Substitutions in an antibody against a conjugal transfer protein

The starting design was an antibody Fv that sat across strands and loops of a conjugal transfer protein from Ligilactobacillus aviarius. All structures and binding effects described here were computed, not observed in experiments.

Target sequence: MLNNQSRKKGGYSLECTQKYVNPTGIFTYCGVMPEPVREYVDGKYTDRILANKVYVMQDTPDSKQNPICVKVLQPNLQELQFGQKLTFDNLLACEFFSGNRKDVYFKADNLHLKEAK

Starting design: VH: DVQLQESGPSLVKPSQTLSLTCSVTGDSISSRAWSWIRKFPGNRLEYMGYVSYSGSTSYNPSLKSRISITRDTSKNQYYLDLNSVTTEDTATYYCANGYLEYWGQGTLVTVSA VL: DIVLTQSPATLSVTPGNSVSLSCRASQSIVFFLHWYQQKSHESPRLLIKYASKRESGIPSRFRGRGRGTRFRLSINSVETEDFGMYFCQQPMGGTTTFGGGTKLEIK

Predicted starting complex, target first:
């Protein structure tokens, strides 16, 4: 079976994403401070921010959904408030298998604050 | 790699403003969020607030009318001002990054007449 | 605010024995709970992030677990350098909060 190698090479896909979340759905910001992703050059991190990692929960009737961490490719992330609703542009996931472990990574091009109505 | 150092007075009189400086080395202050935390006698920790990468602030509601956190990116420093102090503000004050991974040594500030 | 309640307040243990420290949240914080150690005359030291992820350089005898409102920190075979204060902390919610702490002391 070569499917483990194929899974590692599958990368980000809508099919993978839909296993975990509705990619066009509404999410709630968890209040955890966004983590900047800094440029890494010649063995050192620079001051340039390339993205921000944001923790969110899918806004569904089932409150037992696990939070996800989304790497948002916005260097200058707008200010977020605890409990705020938001959506993502091009939310995608990929799976990474290492032995018995499965890690899931999420990325998006942008996030947008949803109106409070 | 990242180092933080608190500085300021160790004694402040009631009703005055407590002013502290955190000096950061090993990283640019504009690339991270930075926090102030205090520990009271009896080992209770209280998160006071932070200044973000963009300069925006967030404060503990219990302190919101009295607290100000500012920064000077050219000096690589950020500051705590706590107005109208009382003896209940006696504590060890720590600076730390926003994720509370790197902490300064702490500085004891006593509020006493 | 999310209240974190740590128990017991003090835990006396003979080196070599194992202990478990409790942290309870007033509402679900999912897995957003961190553990810190603070020894006398030192700054707090981050041990565990996100309920169970040990920080670099933290010995494997420290193990975190829990989800929702109930969390535990286990220390297998306590060593003399482990004595001190332990705090849980949640970064979720409107304001970051800490538990009241557990003092781990020699029996």
């Amino acid at each position: 079976m070569l499917n483990n190698q194929s899974r590692k090479k599958g990368g980000y896909s809508l099919e993978c994403t839909q296993k975990y979340v509705n990619p066009t759905g509404i999410f709630t910001y968890c209040g955890v401070m966004p983590e900047p992703v800094r440029e890494y050059v010649d063995g050192k991190y620079t001051d340039r921010i390339l993205a921000n990692k944001v923790y969110v929960m899918q806004d569904t009737p089932d409150s037992k959904q696990n939070p996800i961490c989304v790497k948002v490719l916005q260097p200058n992330l707008q200010e977020l408030q605890f409990g705020q609703k938001l959506t993502f542009d091009n939310l995608l996931a990929c799976e990474f298998f290492s032995g018995n472990r499965k890690d899931v990574y999420f990325k998006a091009d942008n996030l947008h604050l949803k109106e409070a109505k | 790699d990242v180092q933080l150092q608190e500085s300021g007075p160790s004694l402040v009189k009631p009703s005055q403003t407590l002013s502290l400086t955190c000096s950061v080395t090993g990283d640019s202050i504009s690339s991270r969020a930075w926090s102030w935390i205090r520990k009271f006698p009896g080992n209770r920790l209280e998160y006071m607030g932070y200044v973000s990468y963009s300069g925006s602030t967030s404060y503990n509601p219990s302190l919101k009318s009295r607290i100000s956190i500012t920064r000077d990116t050219s000096k690589n420093q950020y500051y705590l001002d706590l107005n109208s102090v009382t003896t209940e503000d006696t504590a060890t004050y720590y600076c730390a990054n926003g994720y509370l991974e790197y902490w300064g040594q702490g500085t004891l500030v006593t509020v006493s007449a | 605010d999310i209240v974190l309640t740590q128990s017991p307040a003090t835990l006396s243990v003979t080196p070599g024995n194992s202990v478990s420290l409790s942290c309870r949240a007033s509402q679900s914080i999912v897995f957003f709970l961190h553990w810190y150690q603070q020894k006398s005359h030192e700054s707090p030291r981050l041990l565990i992030k996100y309920a169970s992820k040990r920080e670099s350089g933290i010995p494997s005898r420290f193990r975190g677990r829990g989800r929702g409102t109930r969390f535990r920190l286990s220390i297998n075979s306590v060593e003399t350098e482990d004595f001190g204060m332990y705090f849980c902390q949640q970064p979720m919610g409107g304001t970051t909060t800490f538990g009241g702490g557990t003092k781990l002391e020699i029996k």

Numbering runs sequentially along each chain. HC and LC mark the antibody's heavy and light chains, and residues with neither label belong to the target.

HC Ala33 and HC Tyr50 lay against Met33, HC Tyr53 met Pro36, and HC Tyr99 hydrogen-bonded to the backbone from Met33 to Glu35. HC Asp27 formed a salt bridge with Arg38, with HC Arg32 nearby. In CDR-L1, LC Val30, LC Phe31 and LC Phe32 gathered around Pro67, while LC Tyr50 rested on Tyr55 and LC Met92 on Cys30.

1. The first candidate combined HC S28P, HC G98S and LC G94A, at residues that grazed Asp47, Met33 and Phe82, respectively. It came out far behind the starting design in the prediction. No reliable pose emerged. Adding proline and removing glycines may have restricted the loops, but the effects could not be separated.

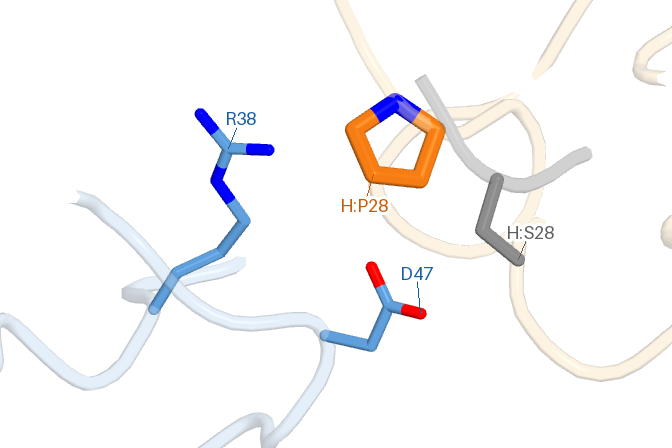
HC S28P near Arg38 and Asp47, with the old side chain gray, the new one orange and target residues blue. Each close-up shows one of several predicted models, with close polar atoms joined by dashes; the text goes by what most predictions agree on, which may be fewer bonds.

2. LC F32N replaced a ring that contacted Cys30, Val32, Tyr55 and Pro67. The substitution was predicted to diminish binding greatly. The antibody could not be placed with confidence, probably because a small polar amide cannot cover this largely hydrophobic patch as phenylalanine does.

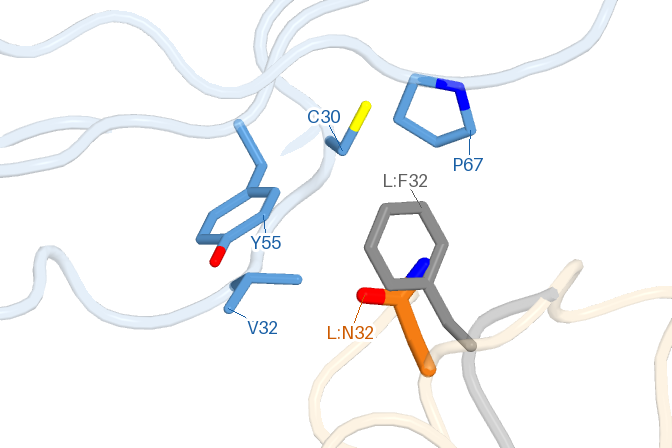
LC F32N beside Cys30, Val32, Tyr55 and Pro67.

3. HC S56D, LC Y50F and LC G93S came together. The CDR-H2 serine had brushed Glu79, the CDR-L2 tyrosine had rested on Tyr55, and the CDR-L3 glycine had skimmed Cys30, Gly31 and Phe82. Predicted affinity was lower. Repulsion between the new aspartate and Glu79 was plausible, but without a dependable pose the cause remained open.

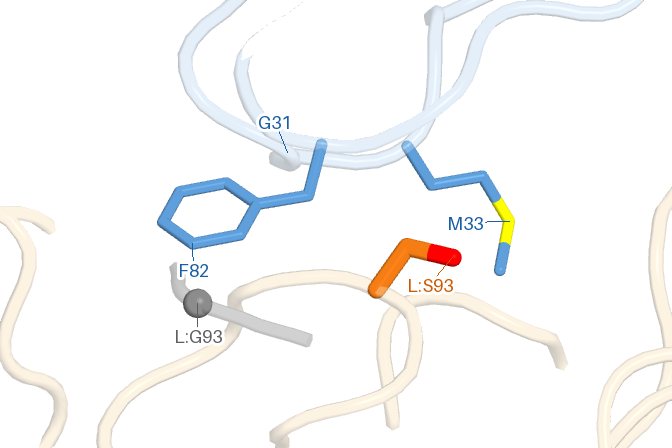
LC G93S, with the variant laid onto the earlier design's pose, near Gly31, Met33 and Phe82.

4. HC R32E reversed a positive charge in CDR-H1 that lay close to the likewise positive Arg38. The change was predicted to be neutral and was not kept. The glutamate found no steady partner, and HC Tyr99 lost its hydrogen bond to the Glu35 backbone, perhaps offsetting any relief from repulsion.

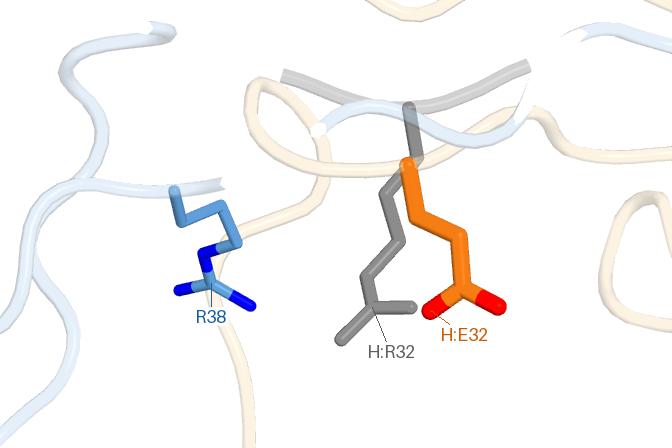
HC R32E shown with Arg38.

5. HC Y50L, HC Y99S and LC F32M exchanged the rings that met Met33, the Met33 to Glu35 stretch and the patch around Val32, respectively. Predicted affinity was much lower, and no convincing pose was found. Losing so much aromatic surface probably undermined packing by both chains, though no single substitution could be blamed.

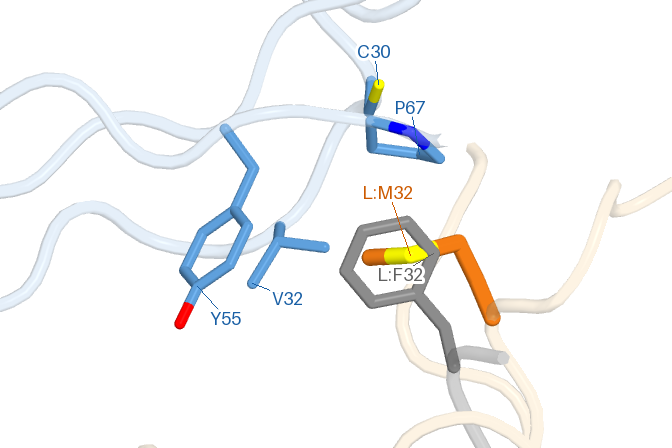
LC F32M among Cys30, Val32, Tyr55 and Pro67.

6. HC Y53L altered the CDR-H2 ring on Pro36, while HC G98F and LC G94D replaced glycines lightly touching Met33 and Phe82. The set was predicted to be strongly deleterious. Its placement was uncertain, so crowding at the former glycines and loss of the ring were only possible explanations.

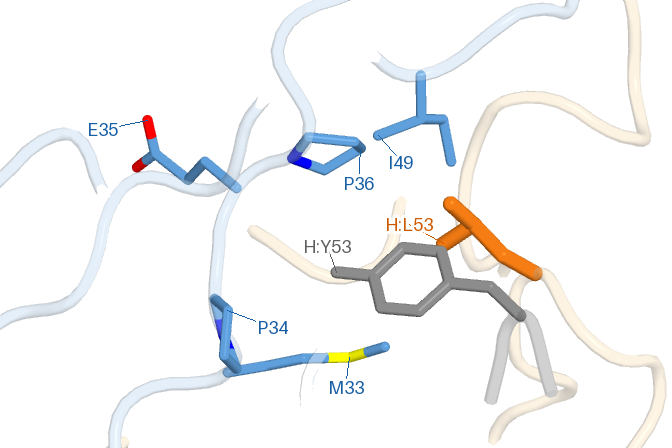
HC Y53L with Met33, Pro34, Glu35, Pro36 and Ile49.

7. This candidate carried HC S31D, HC Y99Q and LC Y50Q. The serine had only skirted Pro36, Arg38 and Asp47, whereas the tyrosines had engaged the Met33 to Glu35 stretch and Tyr55, respectively. It came out about level in the prediction and was set aside. HC Asp31 leaned on Ile49, HC Gln99 hydrogen-bonded to the Pro34 backbone, and LC Gln50 to Tyr55. These contacts may have compensated for the lost aromatic packing.

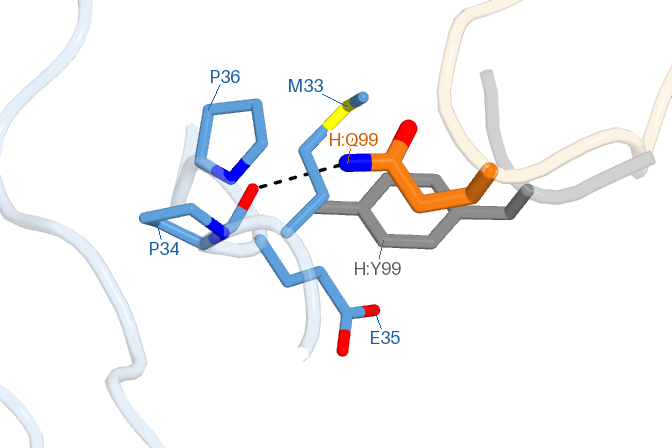
HC Y99Q alongside Met33, Pro34, Glu35 and Pro36.

8. HC R32E, near Arg38, was joined by LC Y50I and LC M92I, at residues lying against Tyr55 and Cys30. Together they were predicted to diminish binding sharply, and they gave no trustworthy pose. Since HC R32E alone had been neutral, suspicion fell on the isoleucines, whose branching near the backbone may have fitted poorly.

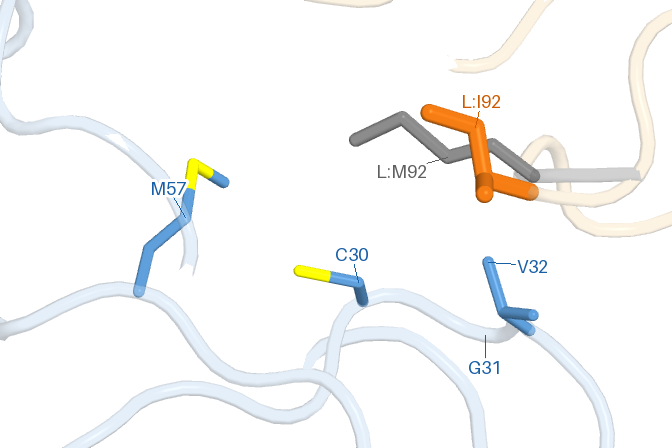
LC M92I, with the variant superposed on the earlier design's pose, near Cys30, Gly31, Val32 and Met57.

9. LC F31W enlarged a CDR-L1 ring that sat on Pro67. It was predicted to boost binding, and this candidate replaced the starting design as the best design so far. Tryptophan kept the Pro67 contact and also reached Tyr55, suggesting that its broader ring covered more of the hydrophobic patch.

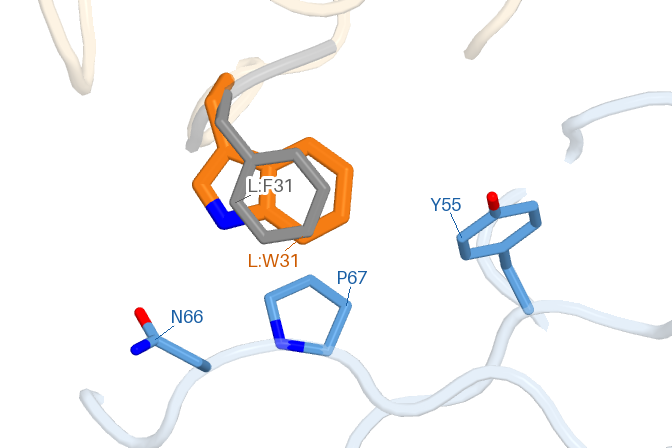
LC F31W beside Tyr55, Asn66 and Pro67.

10. With LC Trp31 in place, HC R32E again replaced the arginine near Arg38. The candidate came out ahead in the prediction and was carried forward. The glutamate still made no lasting contact, so relief of charge repulsion was the likeliest reason. Unlike in candidate 4, no hydrogen bond was lost elsewhere, which may explain the difference.

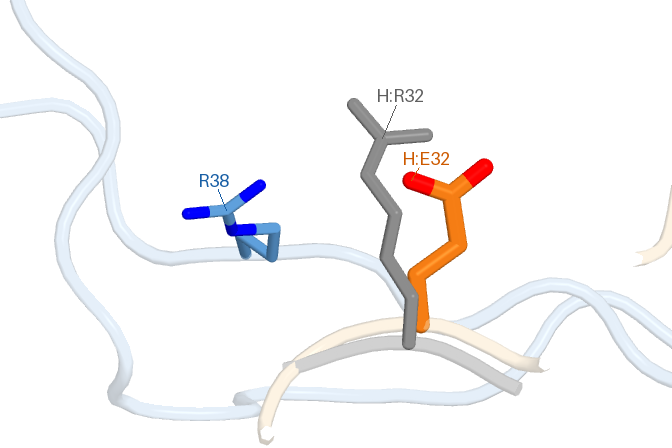
HC R32E and the target's Arg38.

11. LC V30A shortened a side chain that touched Pro67. Predicted affinity was lower than for the best design so far. Alanine still reached Pro67, but HC Tyr53 lost a hydrogen bond to the Pro75 backbone. The smaller residue may have let the antibody settle differently, with consequences for the other chain.

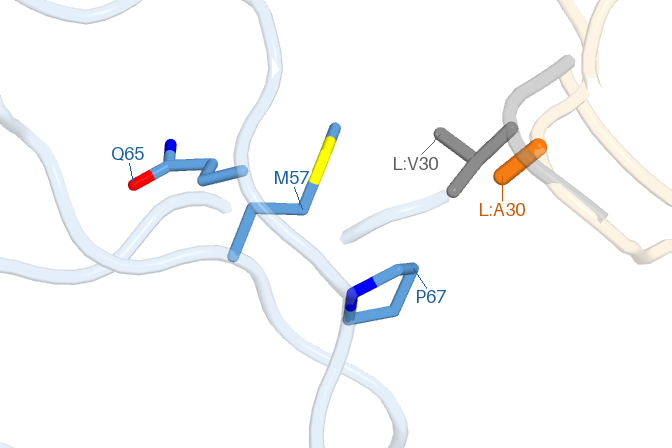
LC V30A near Met57, Gln65 and Pro67.

12. HC D27Y replaced the aspartate that paired with Arg38 but also lay near the negatively charged Asp47. The substitution was predicted to be deleterious. Tyrosine hydrogen-bonded to Arg38, and HC Ser31 lost its packing against that arginine. In this pose, a neutral hydrogen bond seemed a poor trade for a salt bridge.

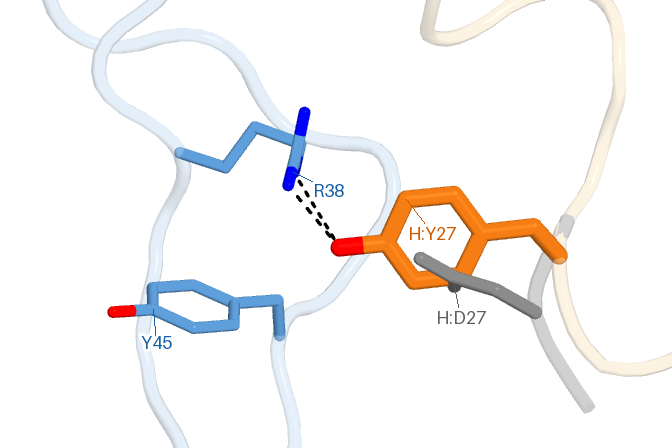
HC D27Y with Arg38 and Tyr45.

13. HC G98S added a side chain to the CDR-H3 glycine that scarcely reached Met33. The candidate came out behind in the prediction. Serine did pack against Met33, so the contacts did not explain the loss. A need for glycine's small size or backbone freedom would fit this result as well as candidates 1 and 6.

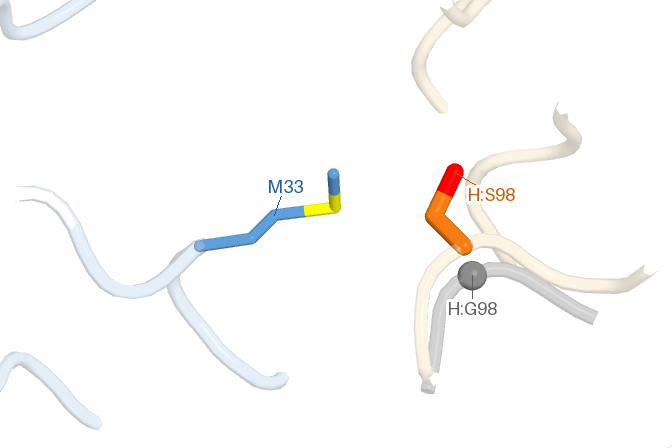
HC G98S next to Met33.

14. HC D27Y returned alongside LC Y50M and LC G93V. The aspartate had paired with Arg38, the tyrosine had lain on Tyr55, and the glycine had grazed Cys30 and Phe82. The combination was predicted to be beneficial and became the best design so far. The pose shifted, and HC Tyr27 hydrogen-bonded to Arg38 while packing against it, Thr46 and Asp47. LC Met50 stayed on Tyr55, and LC Val93 met Gly31 and Met33, forming a backbone-to-backbone hydrogen bond with Gly31. HC Glu32 gained a salt bridge to Arg38, HC Ser52 hydrogen-bonded to Glu79, and HC Ser28 now used its backbone to bond with Asp47. Packing of HC Ser31 on Arg38 and HC Tyr53 on Pro36 was lost. The new pose may have suited HC Tyr27 because HC Glu32 took over the charge pairing, though the gain belonged to the whole set.

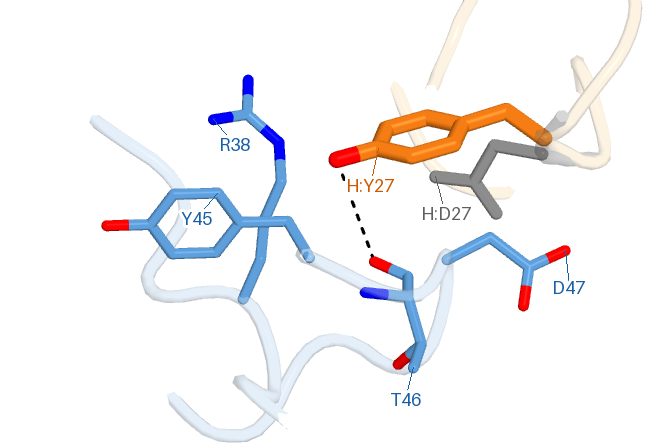
HC D27Y, with the old binder laid onto the new pose, near Arg38, Tyr45, Thr46 and Asp47.

15. HC E101Q was combined with the reversions LC W31F and LC V93G. The CDR-H3 glutamate had formed a salt bridge with Arg38 while lying near Glu35, the tryptophan had covered Tyr55 and Pro67, and the valine had engaged Gly31 and Met33. Predicted affinity was higher, and all three substitutions were kept. HC Gln101 had no stable partner, LC Phe31 touched only Pro67, and LC Gly93 made only glancing contacts. HC Ser31 gained a hydrogen bond to Arg38 as HC Tyr27 lost its own, and HC Tyr99 reached Pro36. HC Tyr102 no longer packed against Arg38, nor LC Met92 against Gly31. Removing repulsion from Glu35 may have outweighed these losses, but HC E101Q was never tested alone.

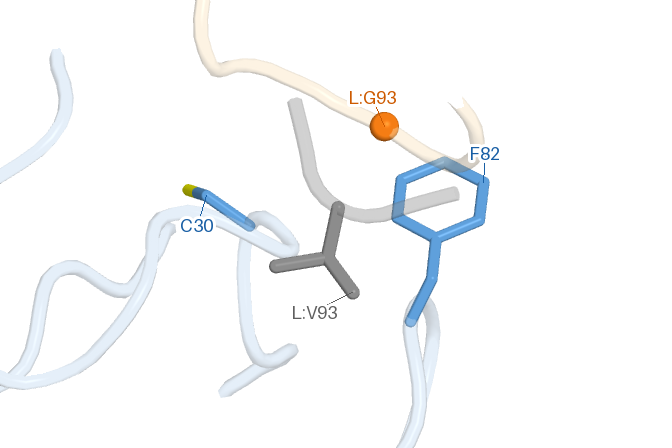
LC V93G, with the old binder superposed on the new pose, near Cys30 and Phe82.

16. HC Y27D restored aspartate where tyrosine lay against Arg38 and Asp47. This was predicted to diminish binding. The salt bridge to Arg38 returned, but the HC Ser28 backbone bond to Asp47 and the packing of HC Tyr99 on Met33 disappeared. Read beside candidate 12, this suggested that the preferred residue depended on the pose and on whether HC Glu32 already paired with Arg38.

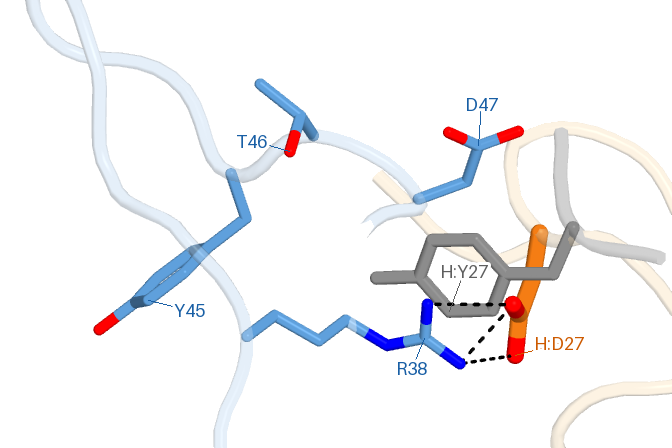
HC Y27D beside Arg38, Tyr45, Thr46 and Asp47.

17. HC E32Y replaced the glutamate that rested on Pro36 and formed a salt bridge with Arg38. The candidate came out far behind in the prediction. Tyrosine preserved the Pro36 contact but not the salt bridge, and HC Ser31 lost its hydrogen bond to Arg38. Negative charge here had apparently become important in the shifted pose.

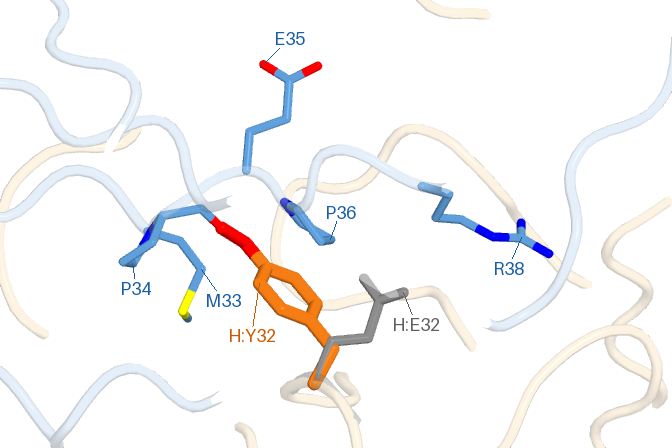
HC E32Y with Met33, Pro34, Glu35, Pro36 and Arg38.

The best design overall was candidate 15, which differed from the start by HC D27Y, HC R32E, HC E101Q and LC Y50M. Its predicted affinity was far higher than that of the starting design, and its interface was modelled with confidence.

Final design: VH: DVQLQESGPSLVKPSQTLSLTCSVTGYSISSEAWSWIRKFPGNRLEYMGYVSYSGSTSYNPSLKSRISITRDTSKNQYYLDLNSVTTEDTATYYCANGYLQYWGQGTLVTVSA VL: DIVLTQSPATLSVTPGNSVSLSCRASQSIVFFLHWYQQKSHESPRLLIKMASKRESGIPSRFRGRGRGTRFRLSINSVETEDFGMYFCQQPMGGTTTFGGGTKLEIK

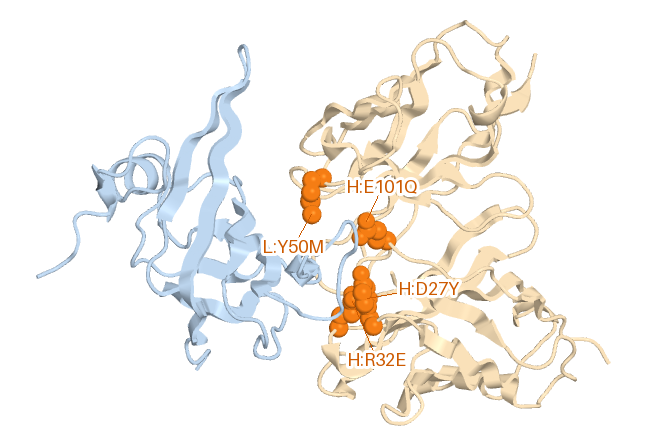
The whole final complex, with the target pale blue, the binder pale orange and side chains that differ from the start as orange spheres.

On the hydrophobic patch of Cys30, Val32, Tyr55 and Pro67, the predictions favored an aromatic ring at LC 32, supported by valine at LC 30 and phenylalanine or tryptophan at LC 31. Against Tyr55, LC 50 accommodated tyrosine or, in combination with other changes, methionine or glutamine. Along Met33 to Pro36, the best design kept HC Ala33, HC Tyr50 and HC Tyr99 for packing, with glycine at HC 98.

Around Arg38, the predictions favored an acidic partner, ultimately HC Glu32, with HC Tyr27 packing alongside and HC Ser31 supplying a hydrogen bond. The best design also had a neutral residue at HC 101, a salt bridge from LC Lys49 to Glu35, and hydrogen bonds from HC Ser52 and HC Ser54 to Glu79 and from HC Tyr53 to the Leu77 and Gln78 backbone. The predictions argued against a small polar residue at LC 32, shortening LC Val30, adding a side chain at HC 98, or removing a salt bridge to Arg38 without a replacement.